Engineer: The target is a bacterial DUF1667 domain-containing protein: MPERDIICIGCPMGCSLNVTVENGEVRSVRGNLCNRGVRYAHDEVTAPKRMVTSLIRVGDQGPPLSVRTDKPIDKALIFPCLDAIRQARVNLPVRRGDVVIERVLGTDVNIIATRDLG

The starting binder is a nanobody, numbered sequentially along its chain: QVQLQESGGGLVQAGGSLRLSCTTSGFTFDRVFLSWFRQAPGEEREFVGAINVIRDKLYYADSVKGRFTISRDNAKNTFYLQMNSLKTEDTAVYYCAAFVFDPGRGKTQSYWGQGTQVTVSS

In silico complex, binder last:
């Protein structure tokens, strides 16, 4: 029976989970301290999503602008999302929370600034 | 005016193949992010795959890796989705989308086609 080891990020405890998967379904979860670990294992197997953080270059020599997704994005989209952020432009000034890329890659996920700049 | 138009949808038996086309106009084709999405009735749009044309990099959702292939013809401003080994769960309306960066406005705008129906019968 295929087994997967994953780290639960549903809480600060960071439980090491052992998950058995059969036919794309979770059969068992071990190592969780709470029900968050069981839910995390199910979501990770069936529809994994991630918050993404990154930097946007602003000009040639200024400090970069830190950014993040405003909600988790499909794991399959992480690299194309980072690629889109790499190509992004932003006009200063920027305040924390400003949307710098609206609906990245045509999704319902925005890229927002995590600091003020300019 | 930016336009995207999908074509090539239809009815196909499970295990079969189909090629979708997305013909584009109104932007510089070689400087864009192009994507395929699909939507089954009652579901949210699902990412299928994308190409970063500048870097010539391809991305695919796990559900379609090894079965679907994205390609392009710059001379025709056309971008393709080759779908092989089709399954009934691939039945959906397929949309193409472009992420077009406008340096004059400092914004990236997304544009969508109207969609083309793909139906996979068992």
């Amino acid at each position: 029976m295929p087994e997967r080891d994953i780290i639960c990020i549903g809480c600060p405890m960071g439980c090491s989970l052992n998950v058995t998967v059969e036919n794309g379904e979770v059969r068992s979860v071990r190592g969780n301290l709470c029900n968050r670990g069981v839910r995390y294992a199910h979501d990770e197997v069936t529809a994994p999503k991630r918050m993404v953080t990154s930097l946007i270059r602003v000009g040639d020599q200024g400090p970069p602008l830190s950014v993040r997704t405003d909600k988790p994005i499909d794991k399959a989209l992480i690299f194309p999302c980072l690629d889109a952020i790499r190509q992004a432009r932003v006009n200063l000034p920027v305040r924390r929370g400003d949307v710098v890329i609206e609906r990245v890659l045509g999704t319902d996920v925005n890229i927002i600034a995590t600091r003020d700049l300019g | 005016q930016v336009q995207l138009q999908e074509s090539g949808g239809g009815l196909v038996q499970a295990g079969g193949s189909l090629r979708l086309s997305c013909t584009t106009s109104g932007f510089t084709f070689d400087r864009v992010f192009l994507s395929w999405f699909r939507q089954a009735p009652g579901e949210e749009r699902e990412f299928v795959g994308a190409i970063n044309v500048i870097r010539d990099k391809l991305y695919y959702a796990d559900s379609v890796k090894g079965r679907f292939t994205i390609s392009r013809d710059n001379a025709k401003n056309t971008f393709y989705l080759q779908m092989n080994s089709l399954k009934t769960e691939d039945t959906a309306v397929y949309y193409c989308a472009a992420f077009v960066f406008d340096p004059g406005r400092g914004k990236t705008q997304s544009y969508w086609g109207q969609g083309t129906q793909v139906t996979v019968s068992s």

Analyst: Every structure and binding outcome here is a computed prediction rather than a measurement.

Engineer: The first step changes binder tyrosine 59 to leucine. What happens?

Analyst: It is predicted to bind more weakly. Tyr59, in CDR2, rests against target Phe79, Pro80 and Asp83 and hydrogen-bonds to that aspartate. Leucine has neither ring nor hydroxyl, which may be why the variant has no reliable placement.

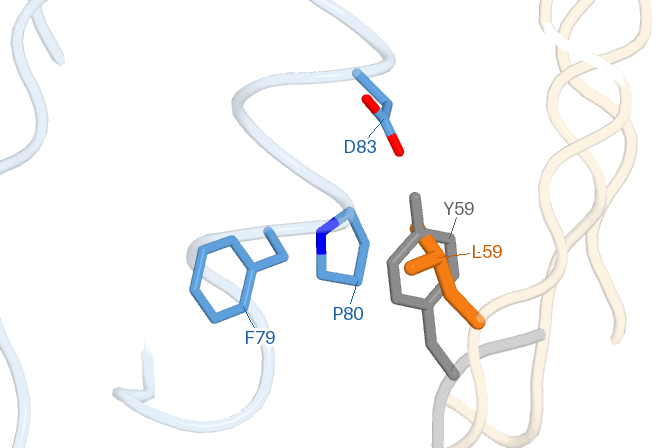
Tyrosine 59 (old side chain, gray) to leucine (new, orange), with target Phe79, Pro80 and Asp83 in blue. Only one of the repeated predictions is pictured each time, with dashes for its possible hydrogen bonds; the text goes by what most predictions agree on, which may be fewer bonds.

Engineer: What about arginine 55 to glutamine, also in CDR2?

Analyst: The calculation disfavors it. Arg55 forms a salt bridge with target Asp83, while lying against the like-charged Arg86. Neutral glutamine cannot keep that bridge, and the binding mode becomes uncertain.

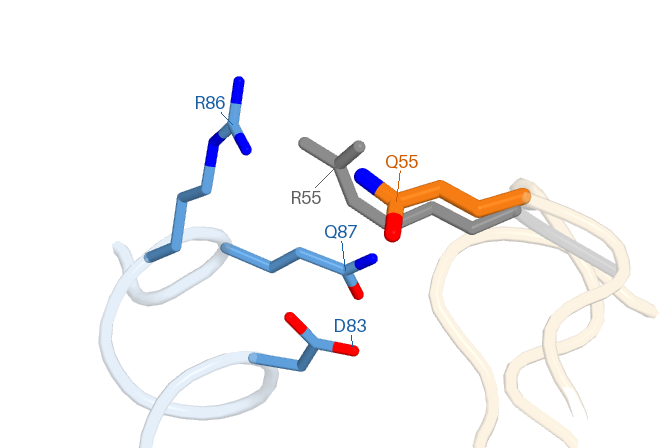
Arginine 55 to glutamine, with target Asp83, Arg86 and Gln87.

Engineer: And phenylalanine 33 to arginine, in CDR1?

Analyst: That underperforms in silico. Phe33 lies against target Pro80, Asp83 and Leu105. No dependable complex emerges with arginine, whose charge probably suits this partly nonpolar patch poorly despite the nearby aspartate.

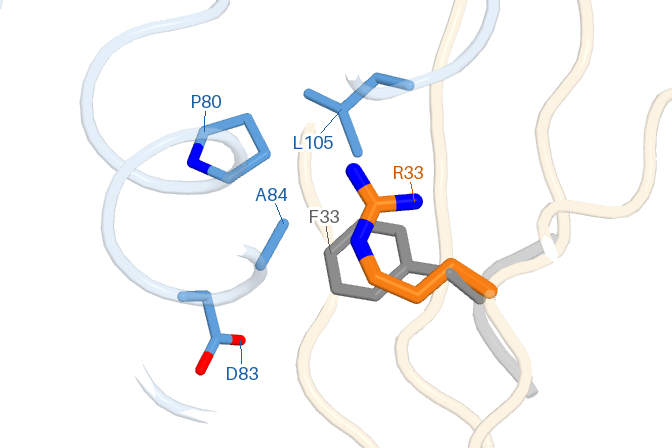
Phenylalanine 33 to arginine, laid onto the earlier pose, with target Pro80, Asp83, Ala84 and Leu105.

Engineer: How does asparagine 52 to lysine fare in CDR2?

Analyst: It is inferior by the score. Asn52 hydrogen-bonds to target Asp83 and Gln87. Lysine's contacts are unresolved, but it may be too long to replace a compact amide that both donates and accepts hydrogen bonds.

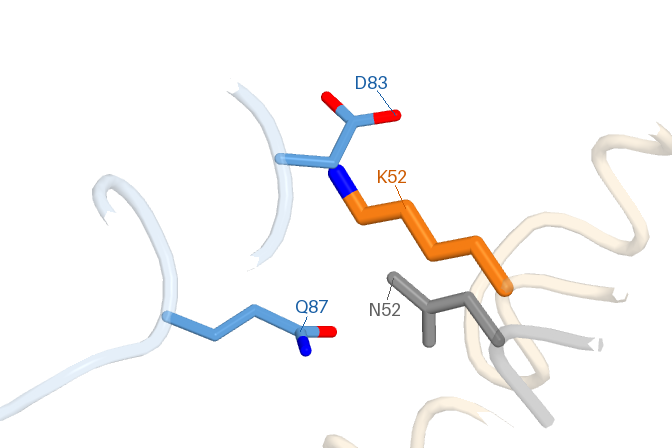
Asparagine 52 to lysine, with target Asp83 and Gln87.

Engineer: Suppose the binder mutation is tyrosine 59 to alanine.

Analyst: Weaker binding is predicted. A methyl group can hardly cover target Phe79 and Pro80 as the ring does, and it offers Asp83 no hydrogen bond. The binder's position is left in doubt.

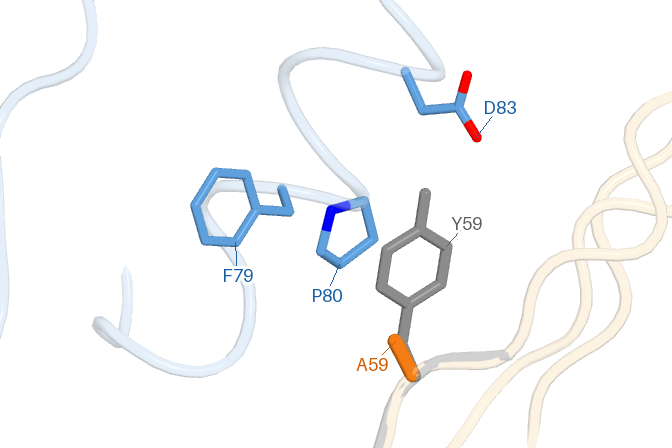
Tyrosine 59 to alanine, laid onto the earlier pose, with target Phe79, Pro80 and Asp83.

Engineer: And tyrosine 59 to methionine?

Analyst: This is also disfavored by the calculation, with no trustworthy placement. Methionine is long and flexible, so nonpolar bulk alone seems a poor substitute for a flat ring that hydrogen-bonds to target Asp83.

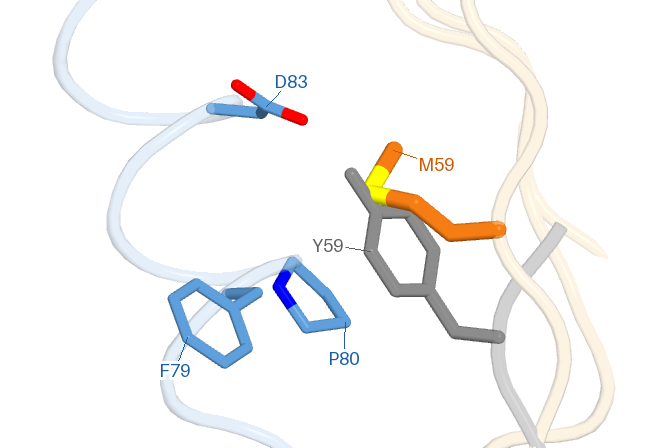
Tyrosine 59 to methionine, with target Phe79, Pro80 and Asp83.

Engineer: In CDR3, what does phenylalanine 101 to lysine do?

Analyst: It underperforms the parent sequence in silico. Phe101 leans on target Arg89, so lysine would bring two positive charges together. Repulsion is plausible, although the modelled complex is too uncertain to show it.

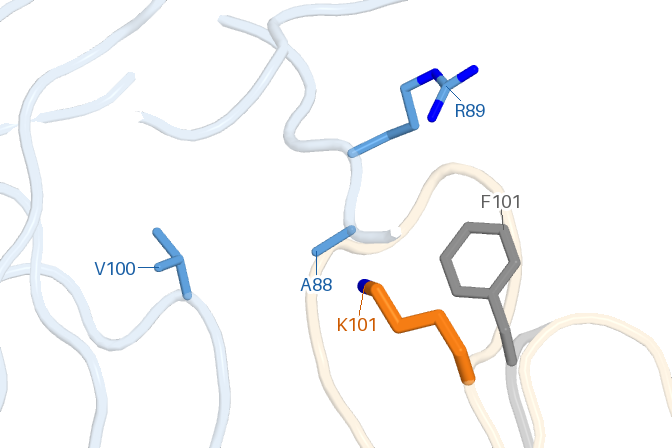
Phenylalanine 101 to lysine, with target Ala88, Arg89 and Val100.

Engineer: What follows from changing binder arginine 55 to glutamate?

Analyst: The variant is expected to bind more weakly. It has no clear docking position, perhaps because reversing the charge turns the salt bridge with target Asp83 into a repulsion that nearby Arg86 does not offset.

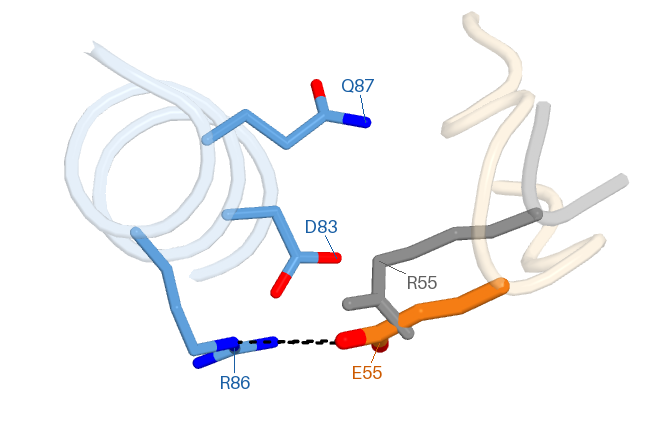
Arginine 55 to glutamate, with target Asp83, Arg86 and Gln87.

Engineer: How about serine 35 to proline, in CDR1?

Analyst: By the score, it is inferior. Ser35 only grazes target Leu105, so contacts explain little. Proline restricts the backbone and removes its amide hydrogen, and the resulting strain might explain why no convincing complex appears.

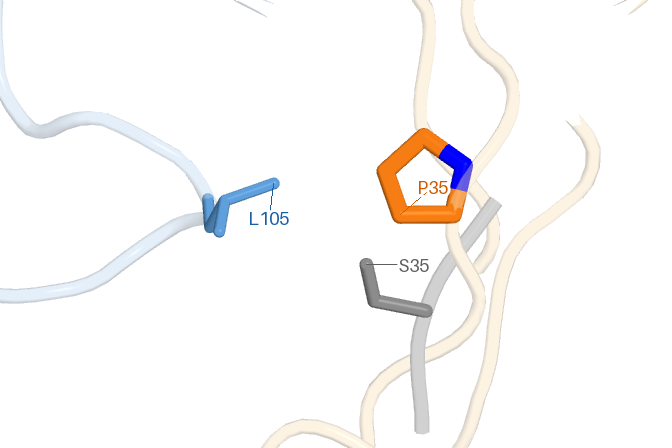
Serine 35 to proline, with target Leu105.

Engineer: The next step is serine 110 to threonine, in CDR3.

Analyst: It is predicted to bind far more tightly and becomes the parent sequence. Ser110 has no lasting contact, and Thr110 merely brushes target Glu102. Elsewhere, binder Asn52, Phe99 and Lys107 gain packing against target Gln87, Ala84 and Val100, respectively. Branched threonine may steady the loop, since its own contact hardly explains so large a gain.

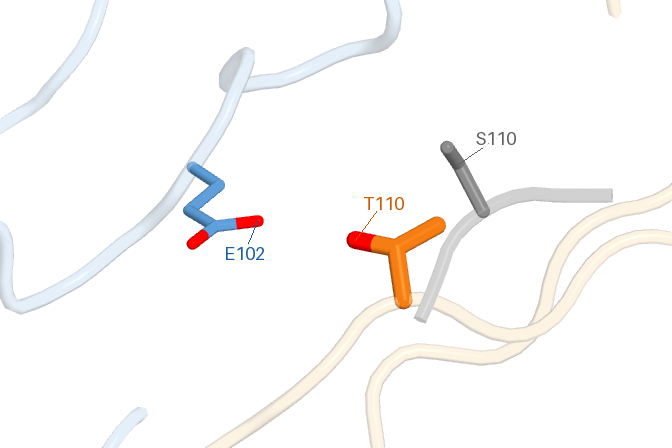
Serine 110 to threonine, with target Glu102.

Engineer: On that parent sequence, what about phenylalanine 101 to valine?

Analyst: The calculation favors it, and it is carried forward. Phe101 lies against target Arg89 and Asn91, whereas valine meets Gln87 and Ala88 as the binder shifts. Binder Glu44 and Lys57 gain salt bridges to target Lys49 and Asp83, respectively, and binder Phe47 reaches target Ala76. In exchange, binder Phe37 leaves target Leu105 and Gly106, and binder Asn52 loses its packing against target Gln87. The smaller side chain may allow a better overall seating.

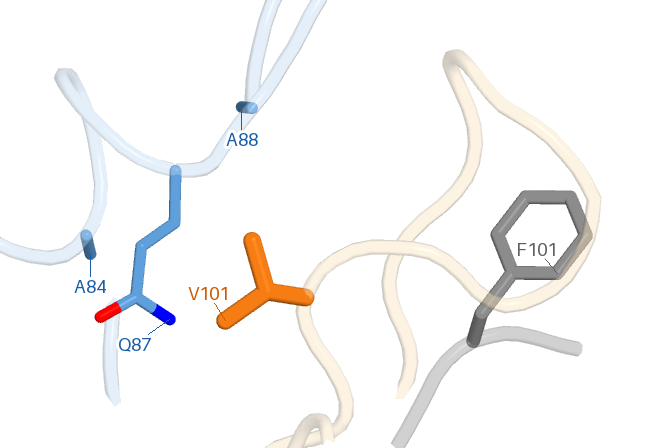
Phenylalanine 101 to valine, the old binder laid onto the new pose, with target Ala84, Gln87 and Ala88.

Engineer: And binder threonine 110 to valine?

Analyst: It underperforms in silico. Thr110 now touches target Gly106 and hydrogen-bonds to its backbone. Valine, similar in shape, keeps the packing but loses the bond, which suggests that the hydroxyl matters.

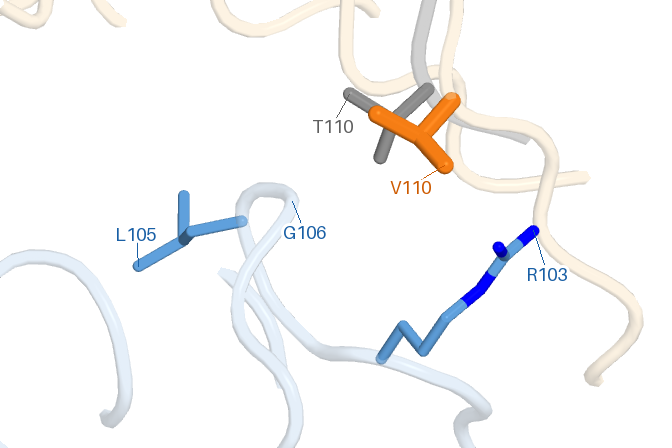
Threonine 110 to valine, with target Arg103, Leu105 and Gly106.

Engineer: What does binder tyrosine 59 to arginine give?

Analyst: Much weaker predicted binding, with no reliable arrangement of the two proteins. Arginine could in principle pair with target Asp83, tyrosine's hydrogen-bond partner, but probably cannot reproduce the ring's fit against Phe79 and Pro80.

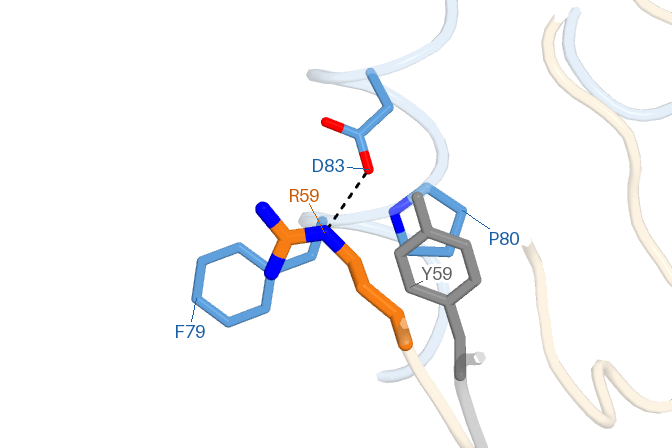
Tyrosine 59 to arginine, with target Phe79, Pro80 and Asp83.

Engineer: In the binder's CDR3, how does glycine 106 to tyrosine fare?

Analyst: It outperforms the parent sequence in silico and replaces it. Glycine only skims target Arg89 and Val100, while tyrosine lies along Arg89, Val90 and Asn91. Binder Pro103 also gains contact with target Arg89. The broad ring appears to cover loop surface that glycine leaves open.

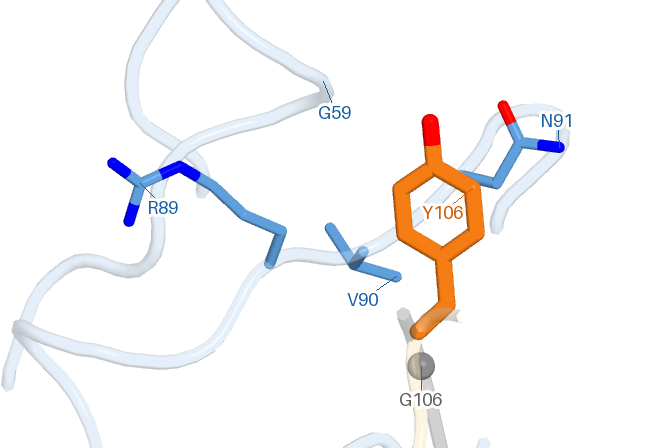
Glycine 106 to tyrosine, with target Gly59, Arg89, Val90 and Asn91.

Engineer: At the same position, what about tyrosine 106 to serine?

Analyst: That is inferior by the score, so tyrosine stays. Serine sits against target Val100 and forms a backbone-to-backbone hydrogen bond with Glu102, whose backbone also bonds to binder Thr108. These additions apparently do not repay the loss of the ring's packing.

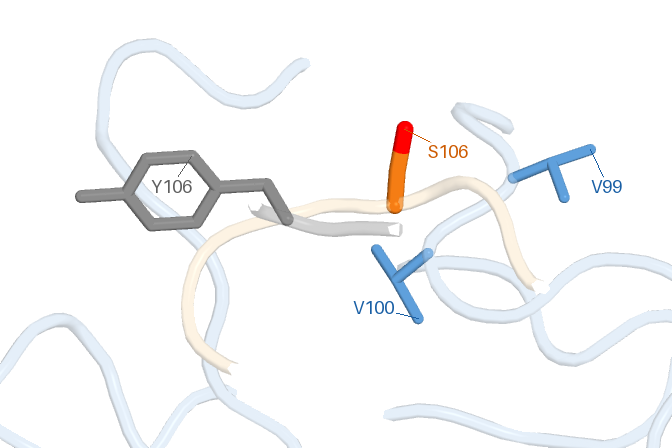
Tyrosine 106 to serine, the old binder laid onto the new pose, with target Val99 and Val100.

Engineer: And binder arginine 55 to serine?

Analyst: It is disfavored by the calculation. By now Arg55 has no salt bridge and simply sits near target Arg86, and serine makes no persistent contact. The cost may be indirect: binder Lys57 loses its bridge to target Asp83, and binder Val101 and Pro103 lose packing against target Gln87 and Arg89. Binder Arg31 gains a hydrogen bond to the backbone of target Gln87 but approaches the like-charged Arg89.

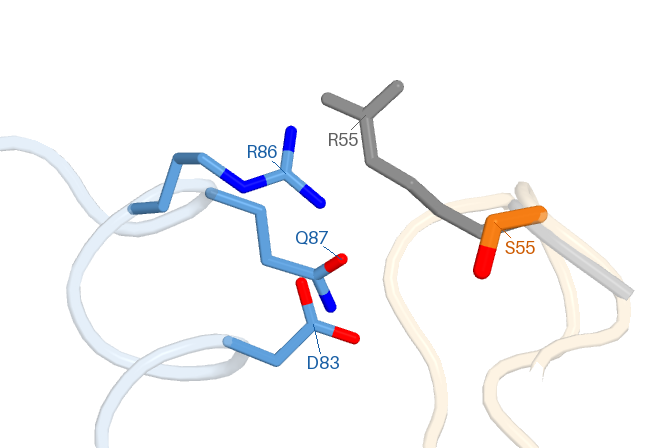
Arginine 55 to serine, with target Asp83, Arg86 and Gln87.

Engineer: What happens with binder phenylalanine 33 to histidine?

Analyst: It is predicted to bind far more weakly. Phe33 now nestles among target Pro80, Asp83, Ala84, Gln87 and Leu105. Histidine yields no credible placement, suggesting that a smaller, more polar ring cannot fill this role.

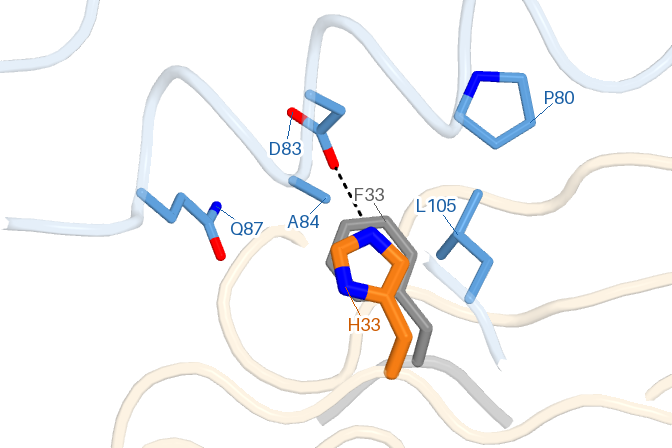
Phenylalanine 33 to histidine, with target Pro80, Asp83, Ala84, Gln87 and Leu105.

Engineer: And phenylalanine 29 to serine, also in CDR1?

Analyst: It is about level by the score, and the parent sequence is kept. Neither residue makes sustained contact with the target, which fits the lack of change.

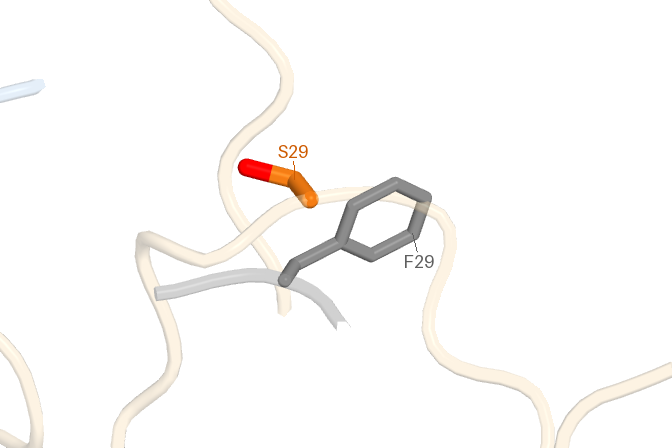
Phenylalanine 29 to serine, with no target residue close enough to draw.

Engineer: How about phenylalanine 99 to valine, in CDR3?

Analyst: The calculation strongly disfavors it. Phe99 presses against target Val104 and Leu105. Valine is also hydrophobic but probably too short to reach them, and the variant cannot be positioned with confidence.

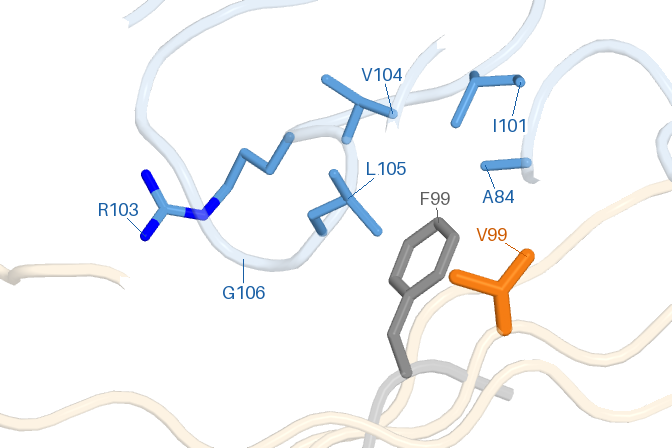
Phenylalanine 99 to valine, with target residues including Ala84, Val104 and Leu105.

Engineer: Which design comes out best overall?

Analyst: The one combining serine 110 to threonine, phenylalanine 101 to valine and glycine 106 to tyrosine. Its interface is confidently modelled, and it is predicted to bind far more tightly than the start.

Its sequence is: QVQLQESGGGLVQAGGSLRLSCTTSGFTFDRVFLSWFRQAPGEEREFVGAINVIRDKLYYADSVKGRFTISRDNAKNTFYLQMNSLKTEDTAVYYCAAFVVDPGRYKTQTYWGQGTQVTVSS

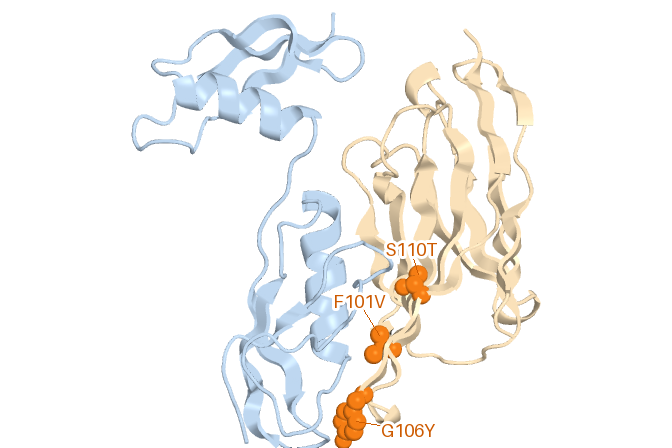
The whole final complex, with the target pale blue, the binder pale orange and side chains that differ from the start as orange spheres.

Engineer: So what does this target want from a binder?

Analyst: The predictions favor aromatic rings against the target's helical stretch from Phe79 to Gln87 and the neighbouring loops. Binder Phe33 spans that helix and target Leu105, binder Phe99 covers target Val104 and Leu105, and binder Tyr106 lies along target Arg89 to Asn91. Binder Tyr59 combines ring packing with a hydrogen bond to target Asp83, and every replacement tried is disfavored.

Among the binder's polar residues, the calculation prefers Asn52 bonding to target Gln87, and Thr110 bonding to the backbone of target Gly106. It also prefers binder Arg55, though that residue's final contacts do not explain why. Binder Lys57 supplies the salt bridge to target Asp83 but is not itself varied. At binder position 101, compact, nonpolar valine is favored.

In the binder, the predictions argue against polar or charged replacements at 33, a short side chain at 99 or 106, lysine at 52 or 101, proline at 35, and losing the hydroxyl at 110.